# UvsY nanobody: mutant log

Target, UvsY: MTLEELQEQVDKDLKINETELDLESLKTPQLHNKYLKHYNNFKLLLTRAESDYKILKRVKWEYYTGKASPKIYQEKPFNLKIMKSDIDKYLESDEELIKAKQKIDYLETIVNYLDRTLKTISSRDWQIRNSIEWRKFTSGAI
Starting nanobody, numbered sequentially like the target: QVQLVESGGGLVQPGRSLRLSCAASGYDIIGDYLAWYRQAPGKQRELVASILSELFPKYADSVKGRFTISRDNGKNTVYLQMNSLKPEDTAVYYCNVWLLDYWGQGTQVTVSS

Predicted starting complex, target first:
Amino acid sequence: MTLEELQEQVDKDLKINETELDLESLKTPQLHNKYLKHYNNFKLLLTRAESDYKILKRVKWEYYTGKASPKIYQEKPFNLKIMKSDIDKYLESDEELIKAKQKIDYLETIVNYLDRTLKTISSRDWQIRNSIEWRKFTSGAI
Amino acid sequence: QVQLVESGGGLVQPGRSLRLSCAASGYDIIGDYLAWYRQAPGKQRELVASILSELFPKYADSVKGRFTISRDNGKNTVYLQMNSLKPEDTAVYYCNVWLLDYWGQGTQVTVSS
């Protein structure tokens, strides 16, 4: 599920039918659970991506410091002797590390979006109650 | 809109080779964990090979020394070179992108005389 697909789902689900406020008030637990499941799934994916990044960073550190296996250097030569103070420059410019970090940032964006969406869904009952009270006021029911 | 498309399966005789390809679209595979799984009839899906980077392939014991996983980041594609095929390698082979748990449709590999 992409961020765009998730945003489209939320756009539909946050709509409140003003003619069925009693039924809408009963939907809040279901909506909350739906997006809590998404939140938990993406949180687990973020944890997996962070773990993979740490492993990849170690493998790349070994490569740039000459500590990888000889077979790896036969396939991807790296003959420079890098000063300790310069190793981070090579790690920060490594394409695989950059792309792995971008995927973490994308998942963090999704997790943060879901967290805020859950808070909006939690406030839904207050919004529905205020709408019911306004209808009572405007209709003279009290 | 992420799609993984496997190809290269077929019917081959024991001892022959096949090369499977998995082309990804709508997703950049660079920096991700890629895997090949297989499922024989009546069996659970099992991991065959995985690759985190061009530097870190891993293999199931049953295929070590015979199969090679590789990737071409420029083509957004992962490969499985299968040498010295045996009848027990007969299965549907699936490509997997681990991070978002995307799967291909599978490609059939049949090894028989």

Every structure and every binding outcome on this page was computed, and none of it was measured in the lab.

## Y27Q, W98I

This mutant carried two swaps in the starting design, which was the current lead. Y27, in CDR1, made only slight contact with the target's K103, and Q27 would keep some polarity but lose the ring. W98, in CDR3, lay against the target's R48 and D52, and I98 would be smaller and purely greasy.

The pair was expected to reduce affinity, so the lead stayed as it was. The model did not settle on a trustworthy placement for either new side chain, so the contacts give no explanation. Nor can the loss be assigned to one swap.

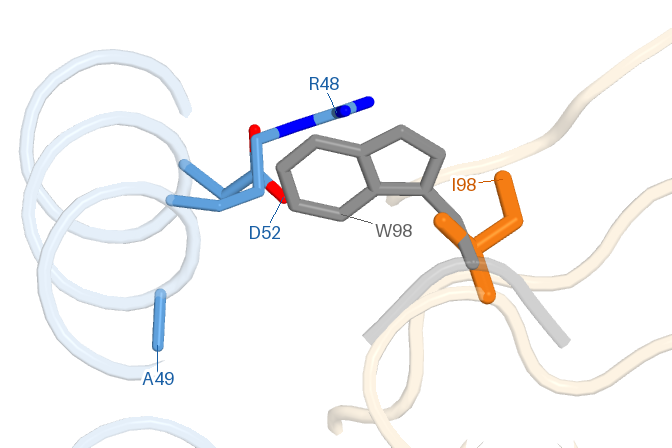
Close-up of W98I, with the old side chain in gray, the new one in orange and the target's R48, A49 and D52 in blue. Dashes in these pictures mark polar contacts in a single prediction; the text goes by what most predictions agree on, which may be fewer bonds.

## L100F

L100, near the end of CDR3, only grazed two leucines of the target, L45 and L107. The swap put a larger, aromatic side chain in the same place.

By the score, this mutant was superior, and F100 was carried forward. The new ring packed against both L45 and L107. Elsewhere, the binder's F56 gained contact with the target's I72, and the backbones of W98 and L99 each gained a hydrogen bond to R48. A likely reason is that the bigger greasy surface covered the target's leucines better.

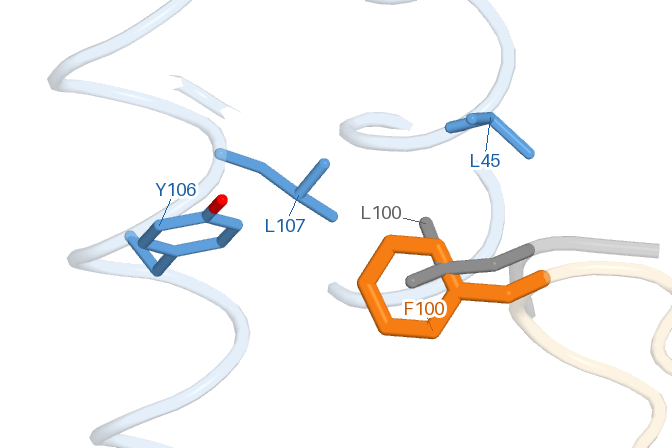
Close-up of L100F beside the target's L45, Y106 and L107.

## I30Y

I30, in CDR1, packed against the target's E95, E96 and K99, while its backbone hydrogen-bonded to K103. Tyrosine would bring a larger, aromatic side chain with a polar hydroxyl.

Predicted affinity decreased, and I30 was kept. Y30 held on to all of the old contacts and even added a hydrogen bond to E95, and Y27 gained one to K103. Against that, the binder's N73 lost its hydrogen bond to E96, and the backbone of L99 lost its own to R48. Those losses may have contributed, but the contacts do not clearly explain the result.

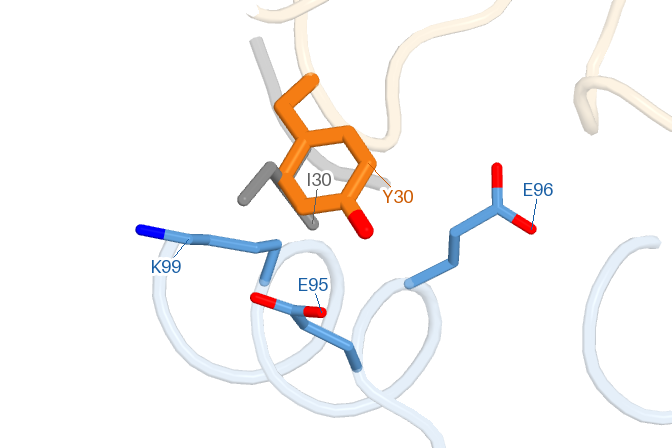
Close-up of I30Y beside the target's E95, E96 and K99.

## D28S

D28, in CDR1, formed a salt bridge with the target's K99 and packed on it, and its backbone hydrogen-bonded to K103. Serine is smaller and carries no charge.

The score put this mutant about level with the current lead, which was left unchanged. S28 lost the contact with K99 but kept the backbone hydrogen bond to K103. The salt bridge therefore seems to have added little to predicted affinity, perhaps because the backbone bond does not depend on the side chain.

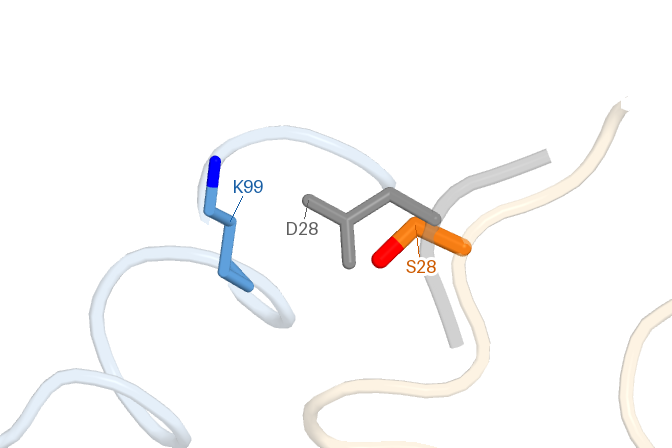
Close-up of D28S beside the target's K99.

## Y27F, L52I

Two swaps were made together. Y27 packed on the target's K103, and F27 would keep the ring but drop the hydroxyl. L52, in CDR2, packed on the target's I55 and L56, and I52 would be equally greasy but differently branched.

This mutant was far inferior by the score, and neither swap was kept. Neither new residue had a reliable modelled position, so there were no contacts to compare. The result alone could not show which swap did the damage.

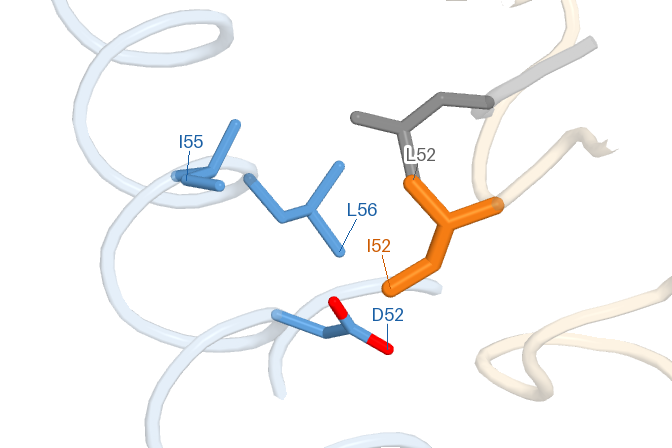
Close-up of L52I beside the target's D52, I55 and L56.

## I30F

I30 still packed on the target's E95, E96 and K99, with its backbone bonded to K103. Phenylalanine offered a ring like tyrosine's, without the hydroxyl.

The swap was expected to reduce affinity by a wide margin, and I30 stayed. The model gave no dependable pose for F30. As both aromatic residues tried here scored below isoleucine, a bulky ring may simply suit this spot poorly.

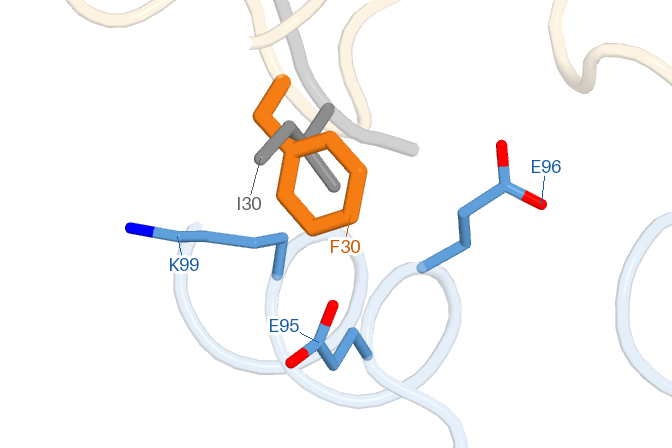
Close-up of I30F beside the target's E95, E96 and K99.

## W98K

In the current lead, W98 packed on the target's R48 and hydrogen-bonded to it through its backbone. The swap replaced a large aromatic side chain with a long, positively charged one, in a region where the target presents both R48 and the acidic D52.

Predicted affinity increased, and K98 joined F100 in the lead. K98 kept both contacts with R48 and added a salt bridge with D52. That pairing of opposite charges is the likeliest reason for the gain.

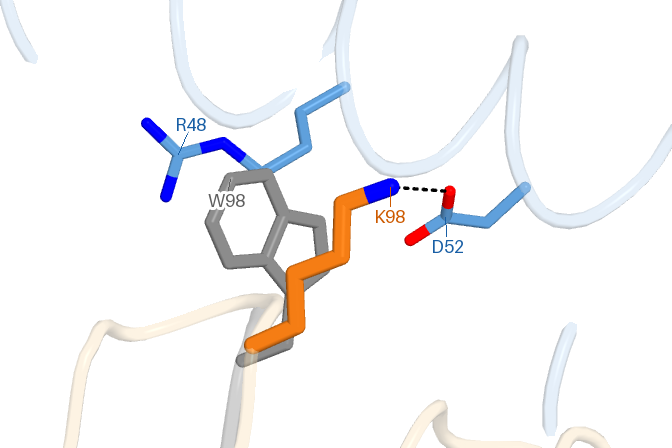
Close-up of W98K beside the target's R48 and D52.

## Y27F

Here the CDR1 swap was tried alone. Y27 made light contact with the target's K103, and the only chemical change was the loss of the hydroxyl.

The mutant proved far inferior by the score, so Y27 remained. F27 had no steady contact with the target, and the backbone of L99 lost its hydrogen bond to R48. The tyrosine's polar hydroxyl probably suits the neighborhood of a charged lysine better than a bare ring does. This swap was also enough by itself to bring a large predicted loss, which cast doubt on any blame for L52I in the earlier pair.

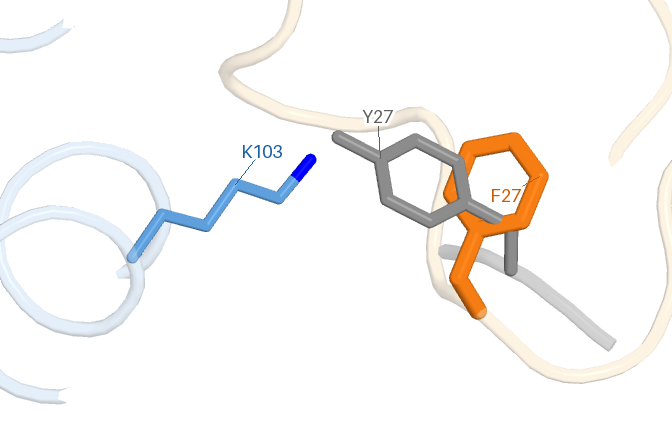
Close-up of Y27F beside the target's K103.

## L52I, F56Y

Both swaps fell in CDR2. L52 packed on the target's I55 and L56, and F56 on its V59 and I72. Isoleucine would keep the greasy character at 52, while tyrosine would add a hydroxyl to the ring at 56.

The pair was expected to enhance affinity, and both swaps were carried forward alongside F100 and K98. I52 now packed on D52 and L56, and Y56 on I55 and V59. There were losses too: the binder's D32 gave up its salt bridge with K103, and L55 its contact with I72. The contacts mostly shifted rather than grew, so they do not explain the gain, and the credit cannot be divided.

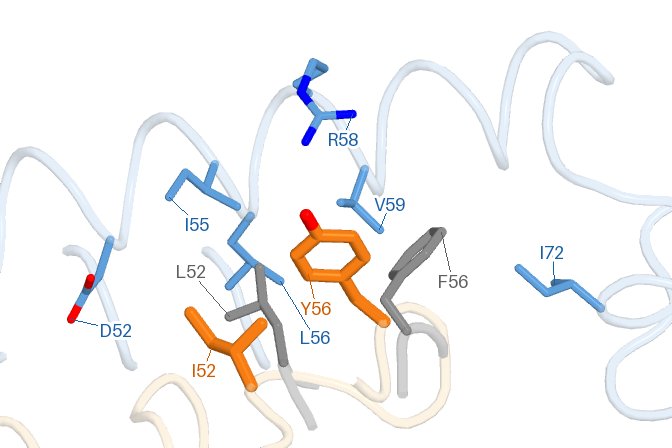
Close-up of L52I and F56Y beside the target's D52, I55, L56, R58, V59 and I72.

## L55Q

L55, in CDR2, packed on the target's V59, K60 and Y63. Glutamine is of similar length but polar.

Predicted affinity fell, and L55 stayed in the lead. Q55 turned up against I72 and K76 instead, leaving all three former partners. D32 regained its salt bridge with K103 and no longer sat near the like-charged D52, but that did not rescue the score. A polar side chain is probably a poor substitute for leucine beside V59 and Y63.

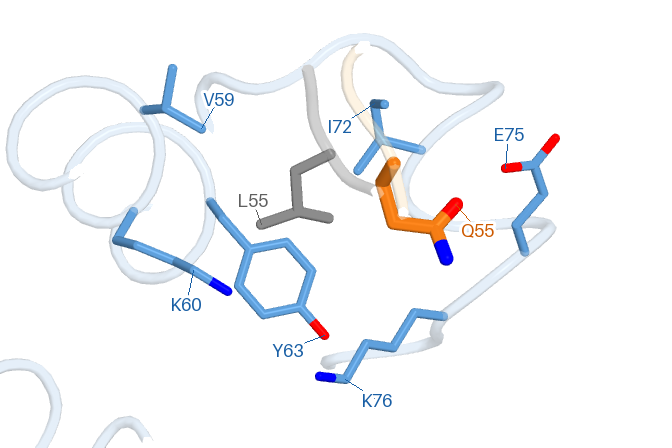
Close-up of L55Q beside the target's V59, K60, Y63, I72, E75 and K76.

## G31N

G31, in CDR1, just touched the target's L56, E96 and A100. Asparagine would add a polar side chain where glycine has none.

By the score, this mutant was far inferior to the current lead, and G31 was retained. N31 had no trustworthy pose. With the target so near, there may be little room for any added side chain, though only asparagine was tried.

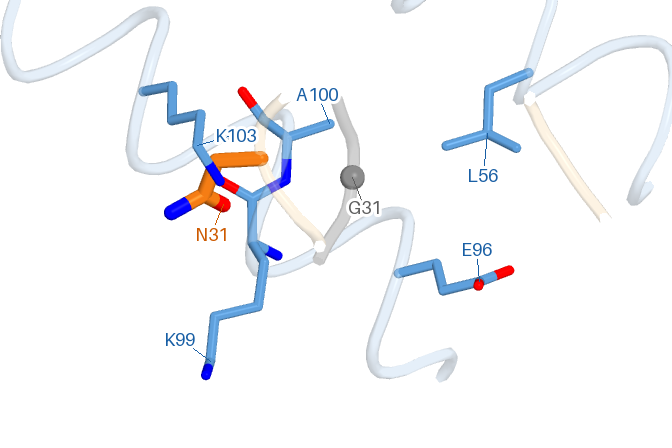
Close-up of G31N, laid onto the earlier design's pose, beside the target's L56, E96, K99, A100 and K103.

## D28P, L99I

D28 again had its salt bridge with the target's K99 and its backbone hydrogen bond to K103. L99, in CDR3, packed on the target's R48, A49, K103 and L107, and its backbone hydrogen-bonded to R48. Proline would remove the charge at 28, and isoleucine would change only the branching at 99.

The double mutant was inferior, and the lead kept D28 and L99. P28 preserved the backbone bond to K103 but not the salt bridge. I99 packed only on A49 and K103, losing its contacts with R48 and L107. New contacts elsewhere, including a salt bridge between the binder's E54 and K76, did not make up the difference. The shrunken contact at 99 is a plausible cause, but the pair alone did not prove it.

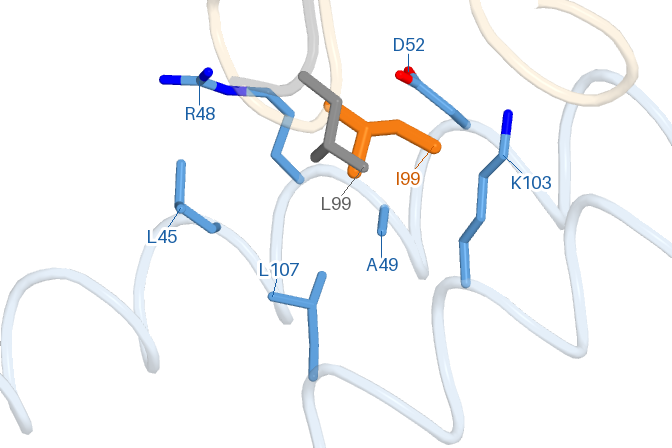
Close-up of L99I beside the target's L45, R48, A49, D52, K103 and L107.

## L55V

L55 packed on the target's V59, K60 and Y63, as before. Valine is just as greasy but shorter.

The swap was expected to reduce affinity, and L55 was kept. V55 packed only on I72, while salt bridges appeared elsewhere, from D32 to K103 and from E54 to K76. Valine's smaller size probably left V59 and Y63 less well covered, so greasiness alone does not seem to be enough here.

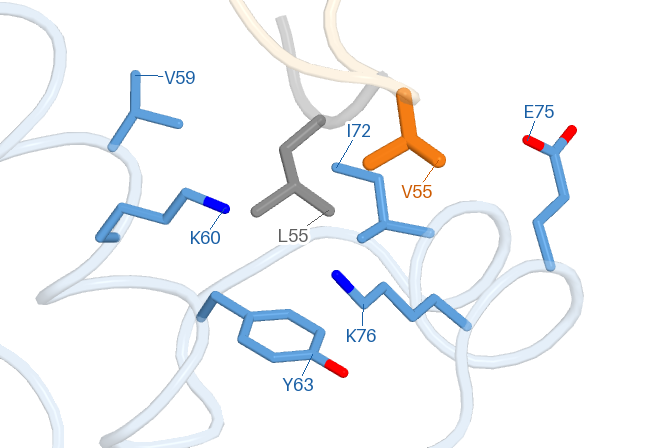
Close-up of L55V beside the target's V59, K60, Y63, I72, E75 and K76.

## S53A

S53, in CDR2, hydrogen-bonded to the target's E96. Alanine is close in size but has no hydroxyl.

Predicted affinity decreased, and S53 remained. A53 made only faint contact with L56, K60 and E96, and the hydrogen bond was gone. Here too, salt bridges formed from D32 to K103 and from E54 to K76 without restoring the score. The likely reason is that alanine offers the charged E96 nothing polar.

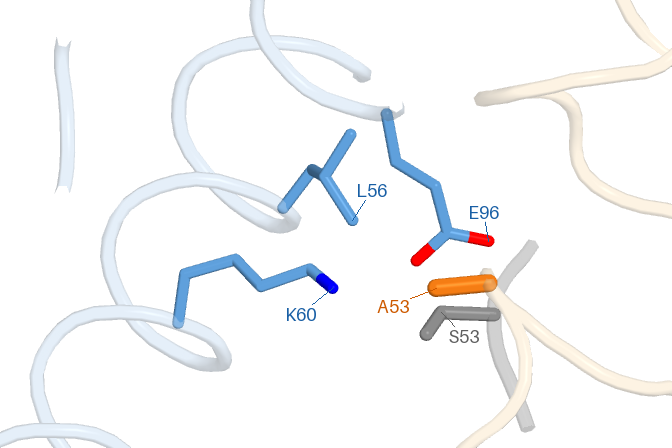
Close-up of S53A beside the target's L56, K60 and E96.

## D28P

This mutant tested proline at 28 by itself. D28 had its salt bridge with the target's K99 and its backbone bond to K103.

The score barely separated it from the current lead, which stayed in place. P28 kept the backbone bond and lost the salt bridge, while Y27 gained a hydrogen bond to K103 and D32 a salt bridge with it. Those gains may have offset the loss. Since D28P was nearly neutral alone, suspicion for the earlier double mutant's result shifts to L99I.

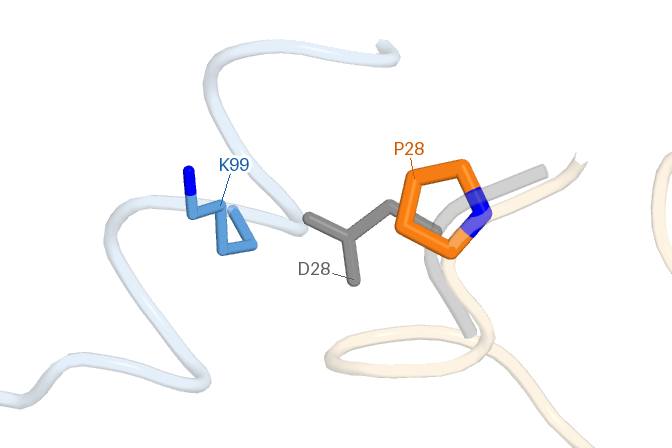
Close-up of D28P beside the target's K99.

## Final design

The best design overall was the L52I, F56Y mutant, which also carried L100F and W98K. It was far superior to the starting design by the score, although its modelled interface earned only moderate confidence.

Final nanobody: QVQLVESGGGLVQPGRSLRLSCAASGYDIIGDYLAWYRQAPGKQRELVASIISELYPKYADSVKGRFTISRDNGKNTVYLQMNSLKPEDTAVYYCNVKLFDYWGQGTQVTVSS

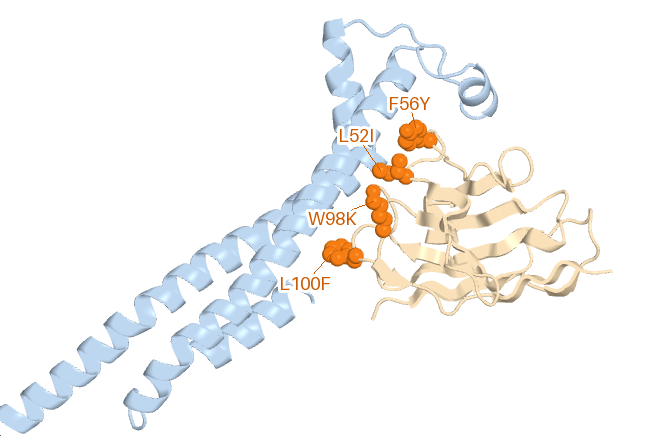
The whole final complex, with the target in pale blue, the binder in pale orange and the side chains that differ from the start as orange spheres.

## What UvsY wants from a binder

In CDR1, the predictions favored tyrosine at 27, beside the target's K103, and isoleucine at 30, against E95, E96 and K99. Removing the hydroxyl at 27 or placing a ring at 30 was best avoided. Glycine at 31 was preferred over asparagine, the only alternative tried. Position 28 was more forgiving: serine and proline both scored about as well as aspartate, and both kept the backbone bond to K103.

In CDR2, position 55 called for a side chain both greasy and as large as leucine, to cover V59 and Y63. Position 53 favored a small polar residue facing E96. Isoleucine at 52 with tyrosine at 56 worked as a pair, but their separate effects remain unknown.

In CDR3, the predictions favored a positive charge at 98, where lysine could reach D52, and a large aromatic side chain at 100, over L45 and L107. Leucine at 99 appeared better than isoleucine, though that swap was never tested alone. Salt bridges gained at the edges, such as E54 with K76, did not make up for losses at 53 or 55.